Side-chain replacements in a minibinder against the PARP4 VWFA domain

The starting design is a 69-residue minibinder that lays its second and third helices against a largely helical face of its target, the VWFA domain of the human protein mono-ADP-ribosyltransferase PARP4. Every structure and every verdict on binding here comes from computation, not experiment.

Target sequence: EVIICLDCSSSMEGVTFLQAKQIALHALSLVGEKQKVNIIQFGTGYKELFSYPKHITSNTMAAEFIMSATPTMGNTDFWKTLRYLSLLYPARGSRNILLVSDGHLQDESLTLQLVKRSRPHTRLFACGIGSTANRHVLRILSQCGAGVFEYFNAKSKHSWRKQIEDQMTRL

Starting binder sequence: SLAKKVAKRIIKKYQNSDPDFFKAILKVLAYYLNKIEKADEKKAKELAELADKMFEFLYEFWKKKKANQ

Co-folded model of the target and the binder:
């Protein structure tokens, strides 16, 4: 299953959020019909598209969920999302989290603990964006989650399609 | 006001061409109009340009998904 986690905190305002939507929507387009998918918008709290990951034959509803997002969800409490997901057991196989964020997370230590505790069933891949991104924390999270961190540089948008494809191939 | 001009332009461009798309992005429009009204002239222009880029991207993505159905 694939869980796309879109950072909707206030630090994501501006061009950063346009870029986050671009990455999330392209990643969604690459999710296969055989994979279960869910989308989560997070900030101080979280909103999920489905109550649990689902097979979808059309991504229109999921795309609309990402498209309607605004960076108005306050602080960046990603640990709350991870704690919630830890209560949901995948029916079969593993969970792959794709985090799209500038990396300015609250409670980094608790976030790392939750990532480590969710292995081996959960892997975490990070897409870092924004000129002020905390690349270090995103890299550490993805390493602890047995995934890969990719930084999306605004000055080289021509490479983003390949970068997103590479991340989605690893899921 | 600049916010009113942006609102008229976006509504005209998208509401009559695809009302389902426009309905899906109303929260995004409201967000940008509010930010533009509160901003000084320079920042309001930057926000208006960003809003145009955001809606253009979202509309092209939506068209591709609808064409693939």

On binder helix 2, F21, A24 and V28 rest on target M67, E64 and S68, respectively. Binder Y31 lies along the target loop from T70 to T72 and, like binder K35, reaches target E13. On helix 3, binder L50, M54 and F57 cover the target between G14 and L25, F61 meets target L25 and A63, and L58 and W62 meet target M67. Near the binder's end, K65 touches target N59, and Q69 hydrogen-bonds to target S58 and T60. Each variant is made from, and compared with, the best design so far, called the template.

1. What happens when leucine enters both helices, through F21L and K65L? The modelled interface improves greatly, and this variant becomes the template. Binder L21 only grazes target M67, where phenylalanine sat snugly, while L65 keeps the lysine's contact with target N59. Binder A24 and K27 also settle against target S68, and F57 against target K21. Leucine may suit position 65 because it packs without burying a charge, but this pair cannot tell us how to divide the credit.

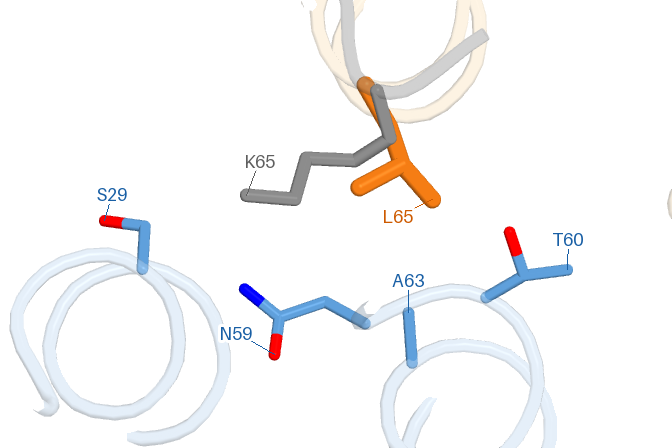
K65L beside target S29, N59, T60 and A63, with the old side chain gray, the new one orange and target residues blue. Each close-up shows one of several predicted models, with close polar atoms joined by dashes; the discussion ignores those that don't recur across predictions.

2. How does the design respond to K66Y, near the end of helix 3? The predicted loss is large, and the template stays. Binder K66 only brushes target T60, yet with tyrosine there the binder cannot be placed reliably. So faint a contact does not explain so large an effect.

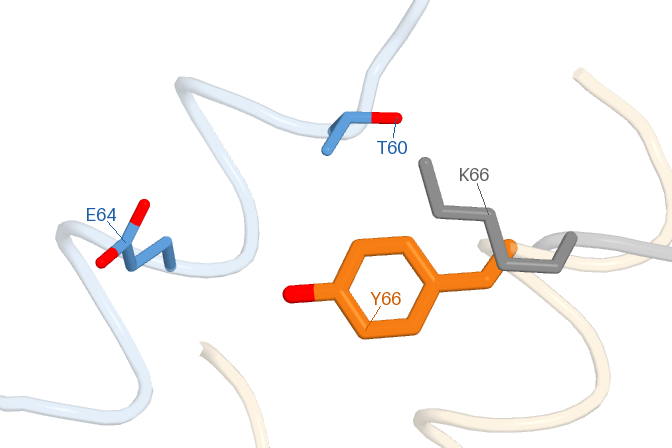
K66Y with target T60 and E64.

3. What does M54E do in the middle of helix 3? Predicted affinity increases slightly, and the replacement is carried forward. Methionine lies against target F17, L18 and K21; glutamate keeps L18 and forms a salt bridge with K21. Binder D20 and W62 gain contact with target E64, while F57 loses target L18 and K21. The charge pair plausibly repays a little more than the lost packing costs.

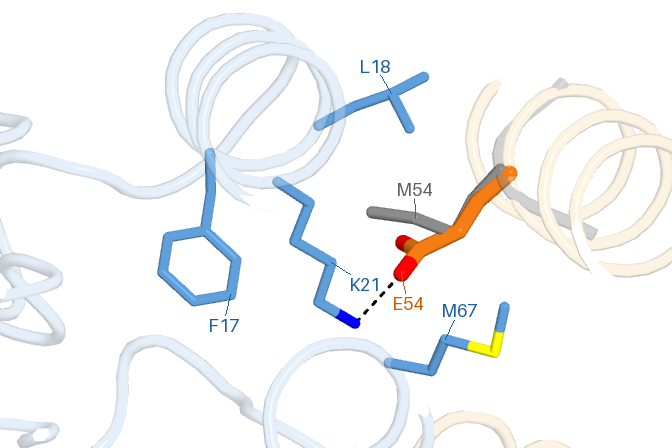
M54E among target F17, L18, K21 and M67.

4. Suppose position 65 shrinks to a small polar residue, as in L65S? The modelled interface deteriorates, so leucine stays. Leucine rests on target N59, whereas serine finds no lasting partner. Binder F61 also loses target M67, and D20 and W62 lose their packing against target E64. Serine seems too short to keep this end of the helix seated.

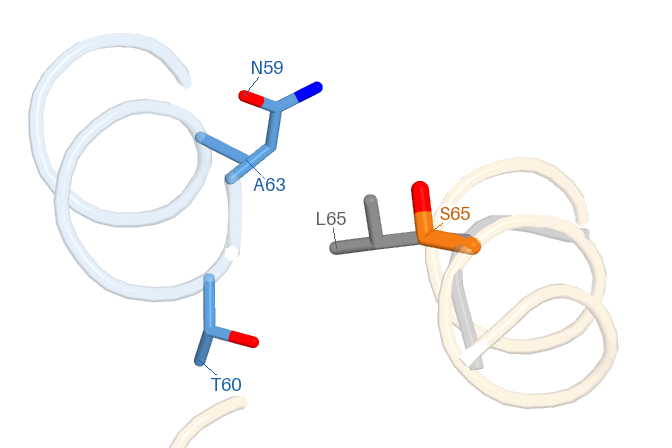
L65S near target N59, T60 and A63.

5. What comes of pairing L58M with the charge reversal K64E? Predicted affinity is about the same, and the template is unchanged. Methionine, another nonpolar side chain, meets target M67 as leucine does. Binder position 64 has no steady partner with either charge, and the loss of the hydrogen bond from binder Q69 to target T60 carries no evident net cost.

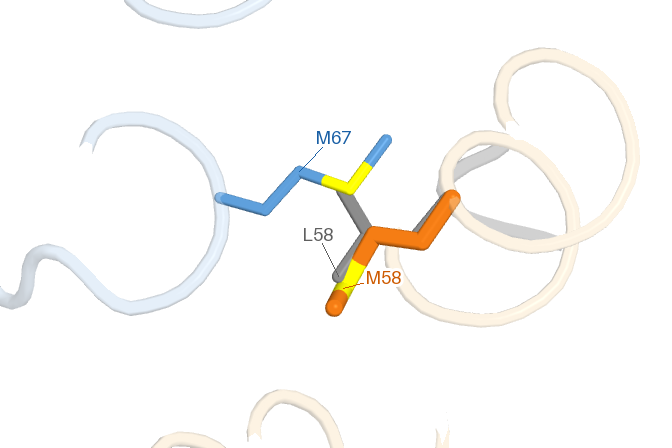
L58M beside target M67.

6. How do D20R and L50E fare together? They bring a predicted loss, and neither is kept. Binder D20 sits near the like charge of target E64; arginine makes a salt bridge there and also touches target T60. Meanwhile, binder L50 covers target G14 and V15, but glutamate keeps only G14. Lost nonpolar cover may outweigh the new charge pair, though the pair of replacements leaves that open.

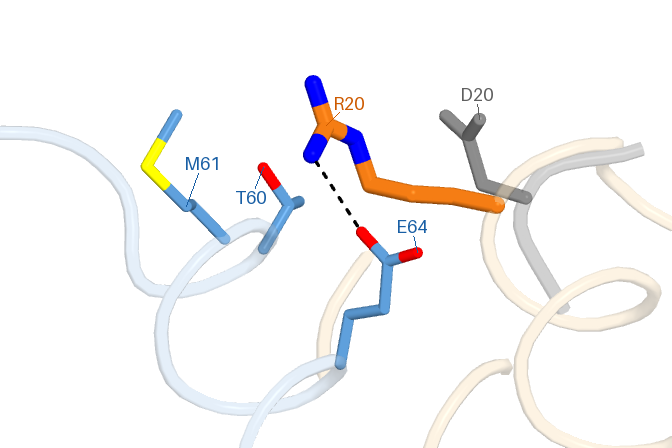
D20R with target T60, M61 and E64.

7. What if L65K returns the original lysine? Predicted affinity decreases, and the template keeps leucine. Lysine retains target N59, adds T60 and A63, and hydrogen-bonds to T60. Elsewhere, however, binder A24 loses target S68, F61 loses target M67, and Q69 loses its bond to target S58. Partly burying a charge may cost more than the new contacts return. This single replacement supports a role for L65 in the first variant's predicted gain.

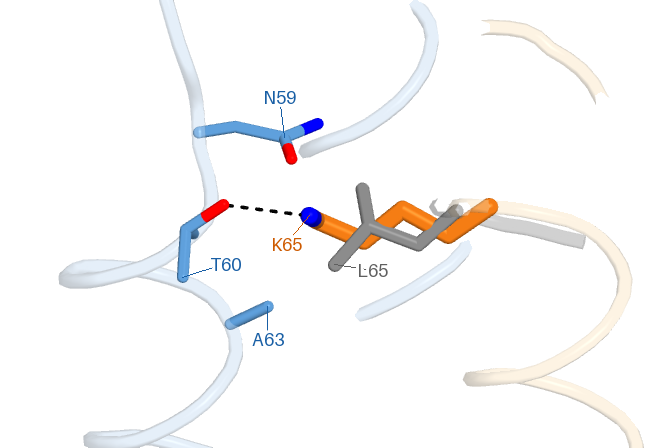
L65K beside target N59, T60 and A63.

8. Where do E54V and Q69H lead? The modelled interface deteriorates sharply, and both are set aside. In the template, binder E54 pairs with target K21, and Q69 hydrogen-bonds to target S58 and T60. Valine cannot form that salt bridge, and its branching near the backbone suits helices poorly. Still, no trustworthy arrangement of the complex emerges, so neither replacement can be singled out.

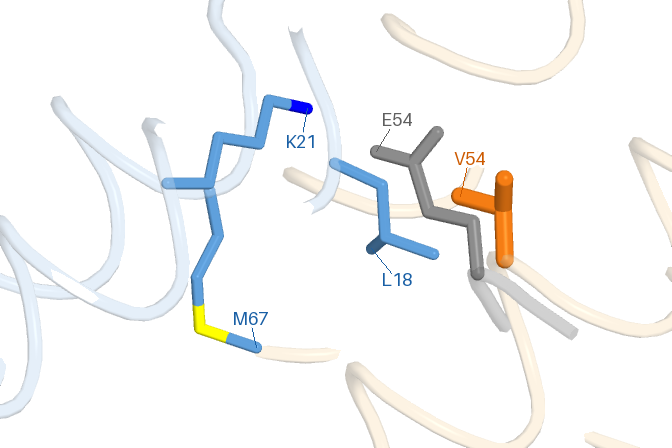
E54V with target L18, K21 and M67.

9. What does L50E do on its own? The result is a predicted loss, so L50 remains. Glutamate again touches target G14 but gives up V15, and binder D20 and W62 no longer pack against target E64. A carboxylate is probably a poor cover for this nonpolar patch. L50E could therefore account for the outcome of variant 6 without any harm from arginine.

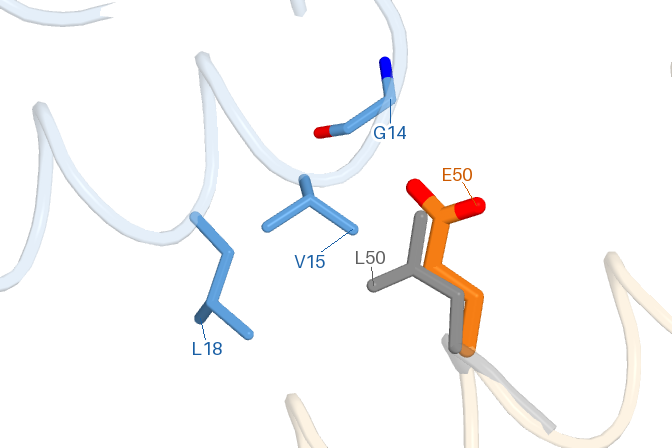
L50E near target G14, V15 and L18.

10. And if aromatic rings arrive on both helices, through D20Y and E54F? Predicted affinity decreases steeply, and the template stands. The replaced acids contact target E64 from position 20 and target L18 and K21 from position 54. The rings' contacts are unknown, because the binder's placement is too uncertain. Crowding and loss of the salt bridge are possible causes, but neither is demonstrated.

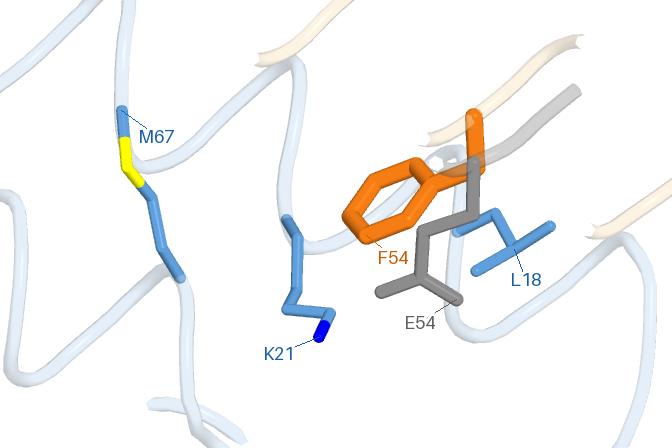
E54F with target L18, K21 and M67.

11. How does helix 3 take K53Y together with L65Q? The modelled interface deteriorates, and neither replacement is retained. Tyrosine lies against target L18, which lysine only skims. Glutamine trades leucine's packing on target N59 for glancing contact with target L25, S29 and N59, and binder L50 loses target V15. Although the effects are not separated, the result agrees with the other polar replacements at position 65.

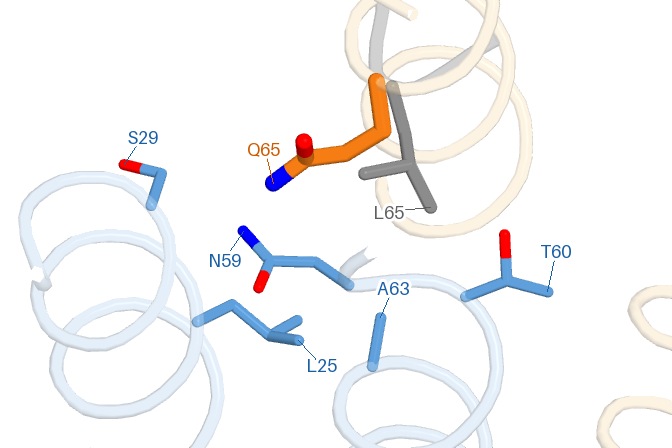
L65Q among target L25, S29, N59, T60 and A63.

12. What follows when D20Q and E54L remove two negative charges? Predicted affinity hardly moves, leaving the template in place. Binder Q20 touches target E64 without aspartate's like charge and hydrogen-bonds to the backbone of target T60. Binder L54 keeps target L18 but forfeits the salt bridge to target K21. These effects may cancel; in this combination, at least, the bridge is dispensable.

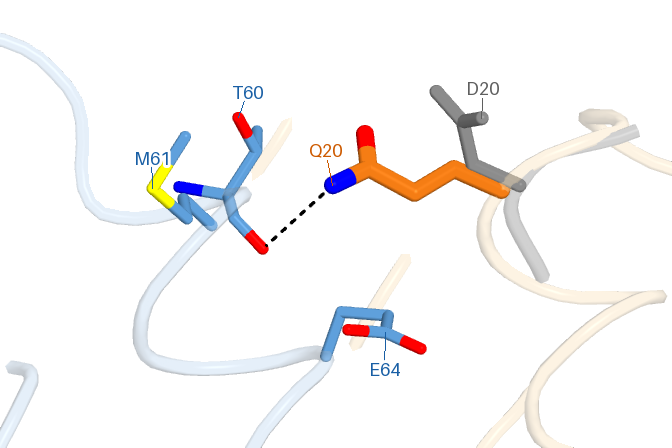
D20Q beside target T60, M61 and E64.

13. Does shortening the binder's terminal side chain, with Q69S, make a difference? There is no clear predicted gain or loss, and glutamine stays. Serine loses the hydrogen bonds to target S58 and T60 and finds no regular substitute. Bonds at a flexible chain end may be worth little, since water can satisfy the same groups.

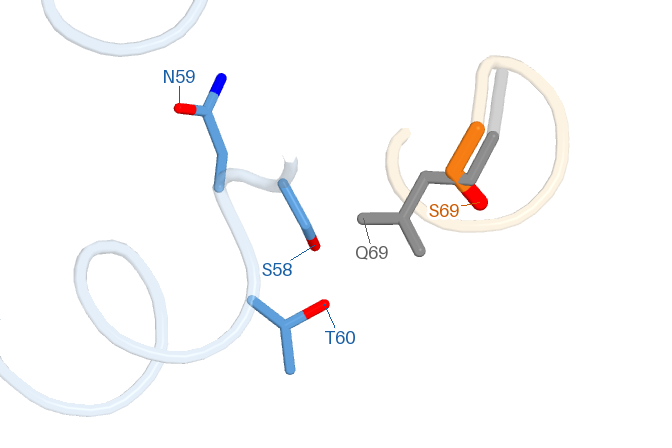
Q69S near target S58, N59 and T60.

14. What about V28T on helix 2 with F61L on helix 3? The predicted loss is large, and both are dropped. In the template, binder V28 rests on target S68, and F61 spans target L25 and M67. Threonine swaps a methyl group for a hydroxyl, and leucine lacks the ring's reach. Either could loosen the packing, but the variant yields no dependable binding geometry to check.

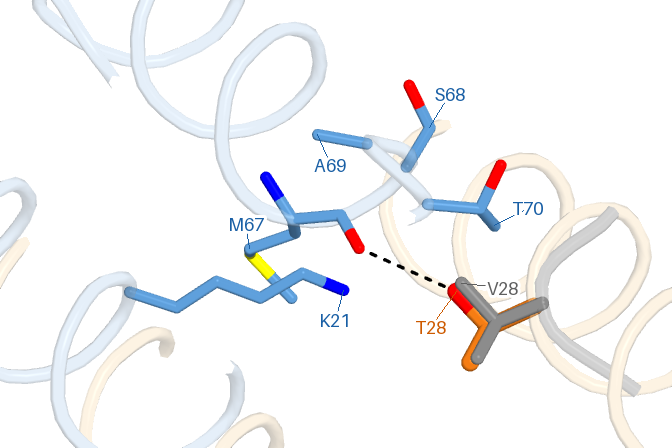
V28T with target K21, M67, S68, A69 and T70.

15. What happens when E54Y adds a ring and F57Q removes one a turn away? The modelled interface deteriorates severely, so the template is retained. The replacements remove the acid that pairs with target K21 and the phenylalanine that lies on target Q22 and L25. Where the binder now sits is doubtful, so new contacts offer no explanation. Both variants with a ring at position 54 fare badly, but each carries another replacement.

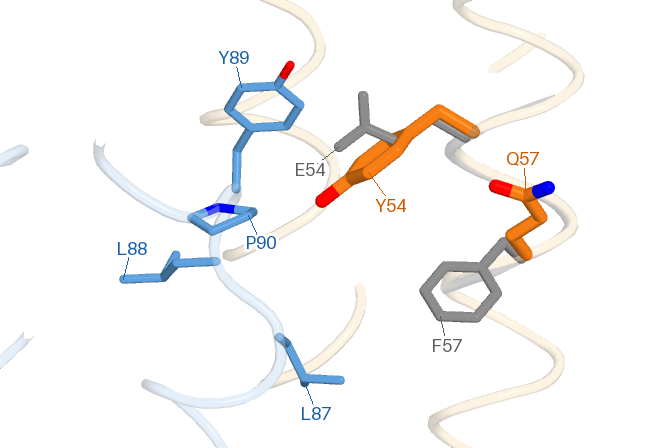
E54Y and F57Q, with the old binder laid onto the new pose, beside target L87, L88, Y89 and P90.

16. How does helix 2 manage with two asparagines, K27N and Y31N? Predicted affinity decreases, and neither goes forward. Binder N27 sheds the like charge near target K47 and exchanges packing on target S68 for a hydrogen bond to its backbone. Binder N31 reaches only target T70, whereas tyrosine also covers P71 and T72. Aromatic rings stack well on proline, so the lost cover is a plausible cause, though it is not tested alone.

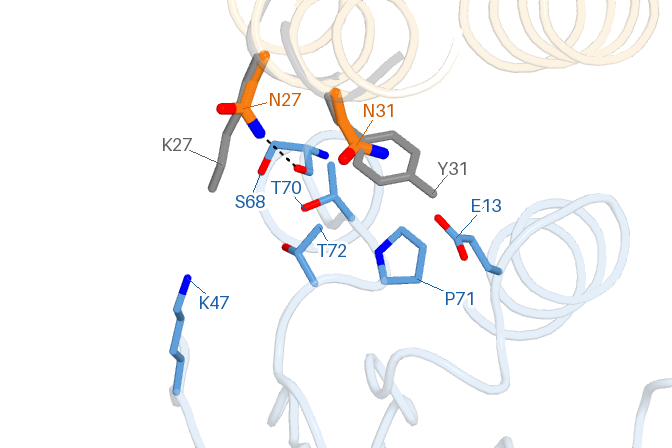
Y31N and K27N with target E13, K47, S68, T70, P71 and T72.

17. What is the effect of D20E combined with A30S? The modelled interface is about as good as before, and the template holds. Binder E20 only brushes target T60 and E64, whereas aspartate sits against E64, so reduced packing may balance reduced repulsion. Binder position 30 has no consistent contact as either alanine or serine.

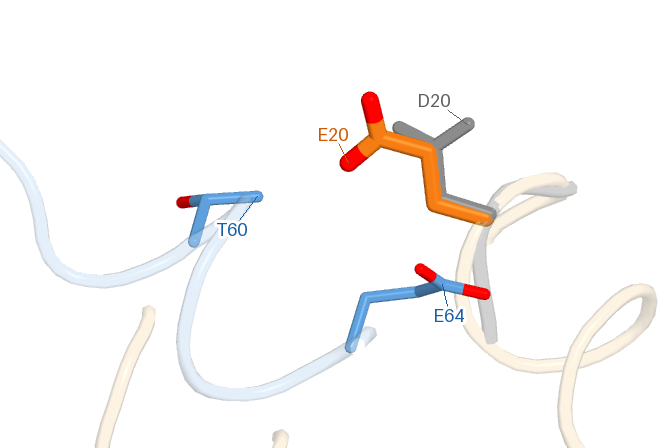
D20E near target T60 and E64.

18. Suppose D20I is combined with L58M? There is a slight predicted gain, and both enter the template. Binder I20 rests on target T60 and E64 without setting one acid beside another, while M58 keeps leucine's contact with target M67. Relief of repulsion with packing preserved is a reasonable reading, but neither replacement is tried alone, so the credit belongs to the pair.

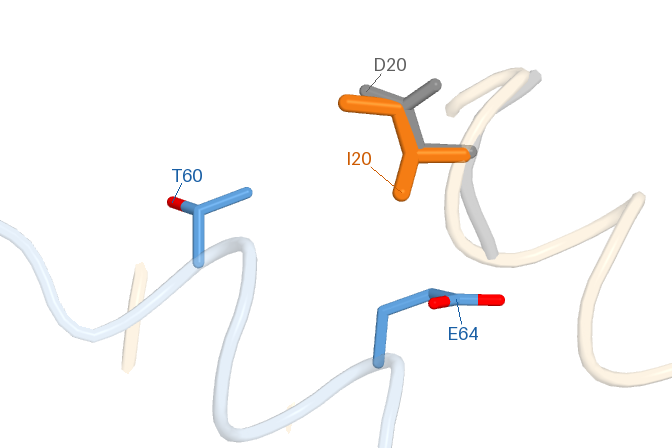
D20I beside target T60 and E64.

19. What does K64E do by itself? Predicted affinity stays essentially level, and lysine is kept. Binder K64 has no steady partner, while glutamate forms a salt bridge with target R161. A charge pair at the rim of an interface may add little, because both partners are already well solvated by water.

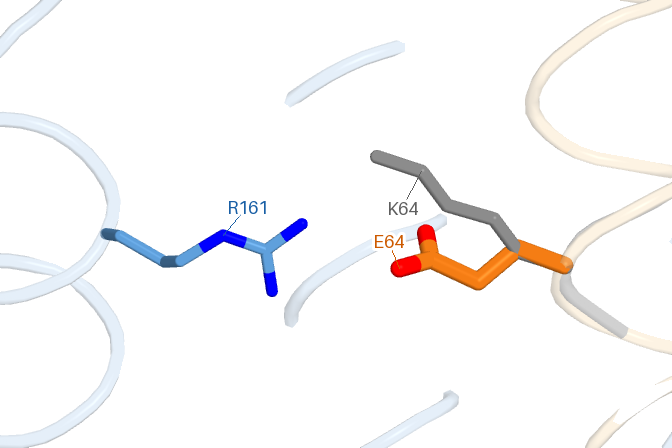
K64E with target R161.

The best design overall is variant 18, which carries D20I, F21L, M54E, L58M and K65L. Its interface is modelled with confidence, and its predicted gain over the starting design is large.

Final binder sequence: SLAKKVAKRIIKKYQNSDPILFKAILKVLAYYLNKIEKADEKKAKELAELADKEFEFMYEFWKKLKANQ

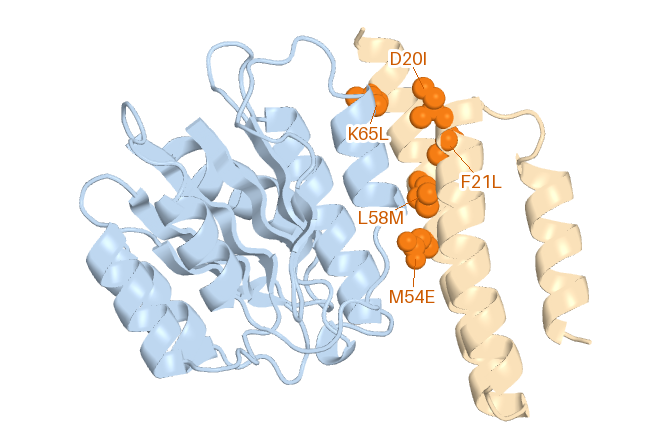
The whole final complex, with the target pale blue, the binder pale orange and the side chains that differ from the start as orange spheres.

What, then, does this target want from a binder? The predictions most clearly favor nonpolar side chains toward both ends of helix 3: binder L50 over target G14 and V15, and binder L65 against target N59. Between them, binder F57, M58, F61 and W62 cover the surface around target Q22, L25 and M67. On helix 2, V28 meets target S68, and the ring of Y31 covers target T70 to T72. Keeping binder V28, Y31, F57 and F61 is favored, although that evidence comes from paired replacements.

At binder position 54, the predictions slightly prefer glutamate, facing target K21, to methionine, and leucine is tolerated alongside Q20. Isoleucine at binder position 20, together with M58, gives a small predicted advantage. Polar contacts from binder positions 64 and 69 appear to count for little. The predictions argue against glutamate at binder position 50, polar or charged residues at 65, tyrosine at 66 and, less certainly, valine or aromatic rings at 54. Above all, they disfavor giving up nonpolar packing at binder positions 50 and 65, even where a new hydrogen bond or salt bridge appears in the same variant.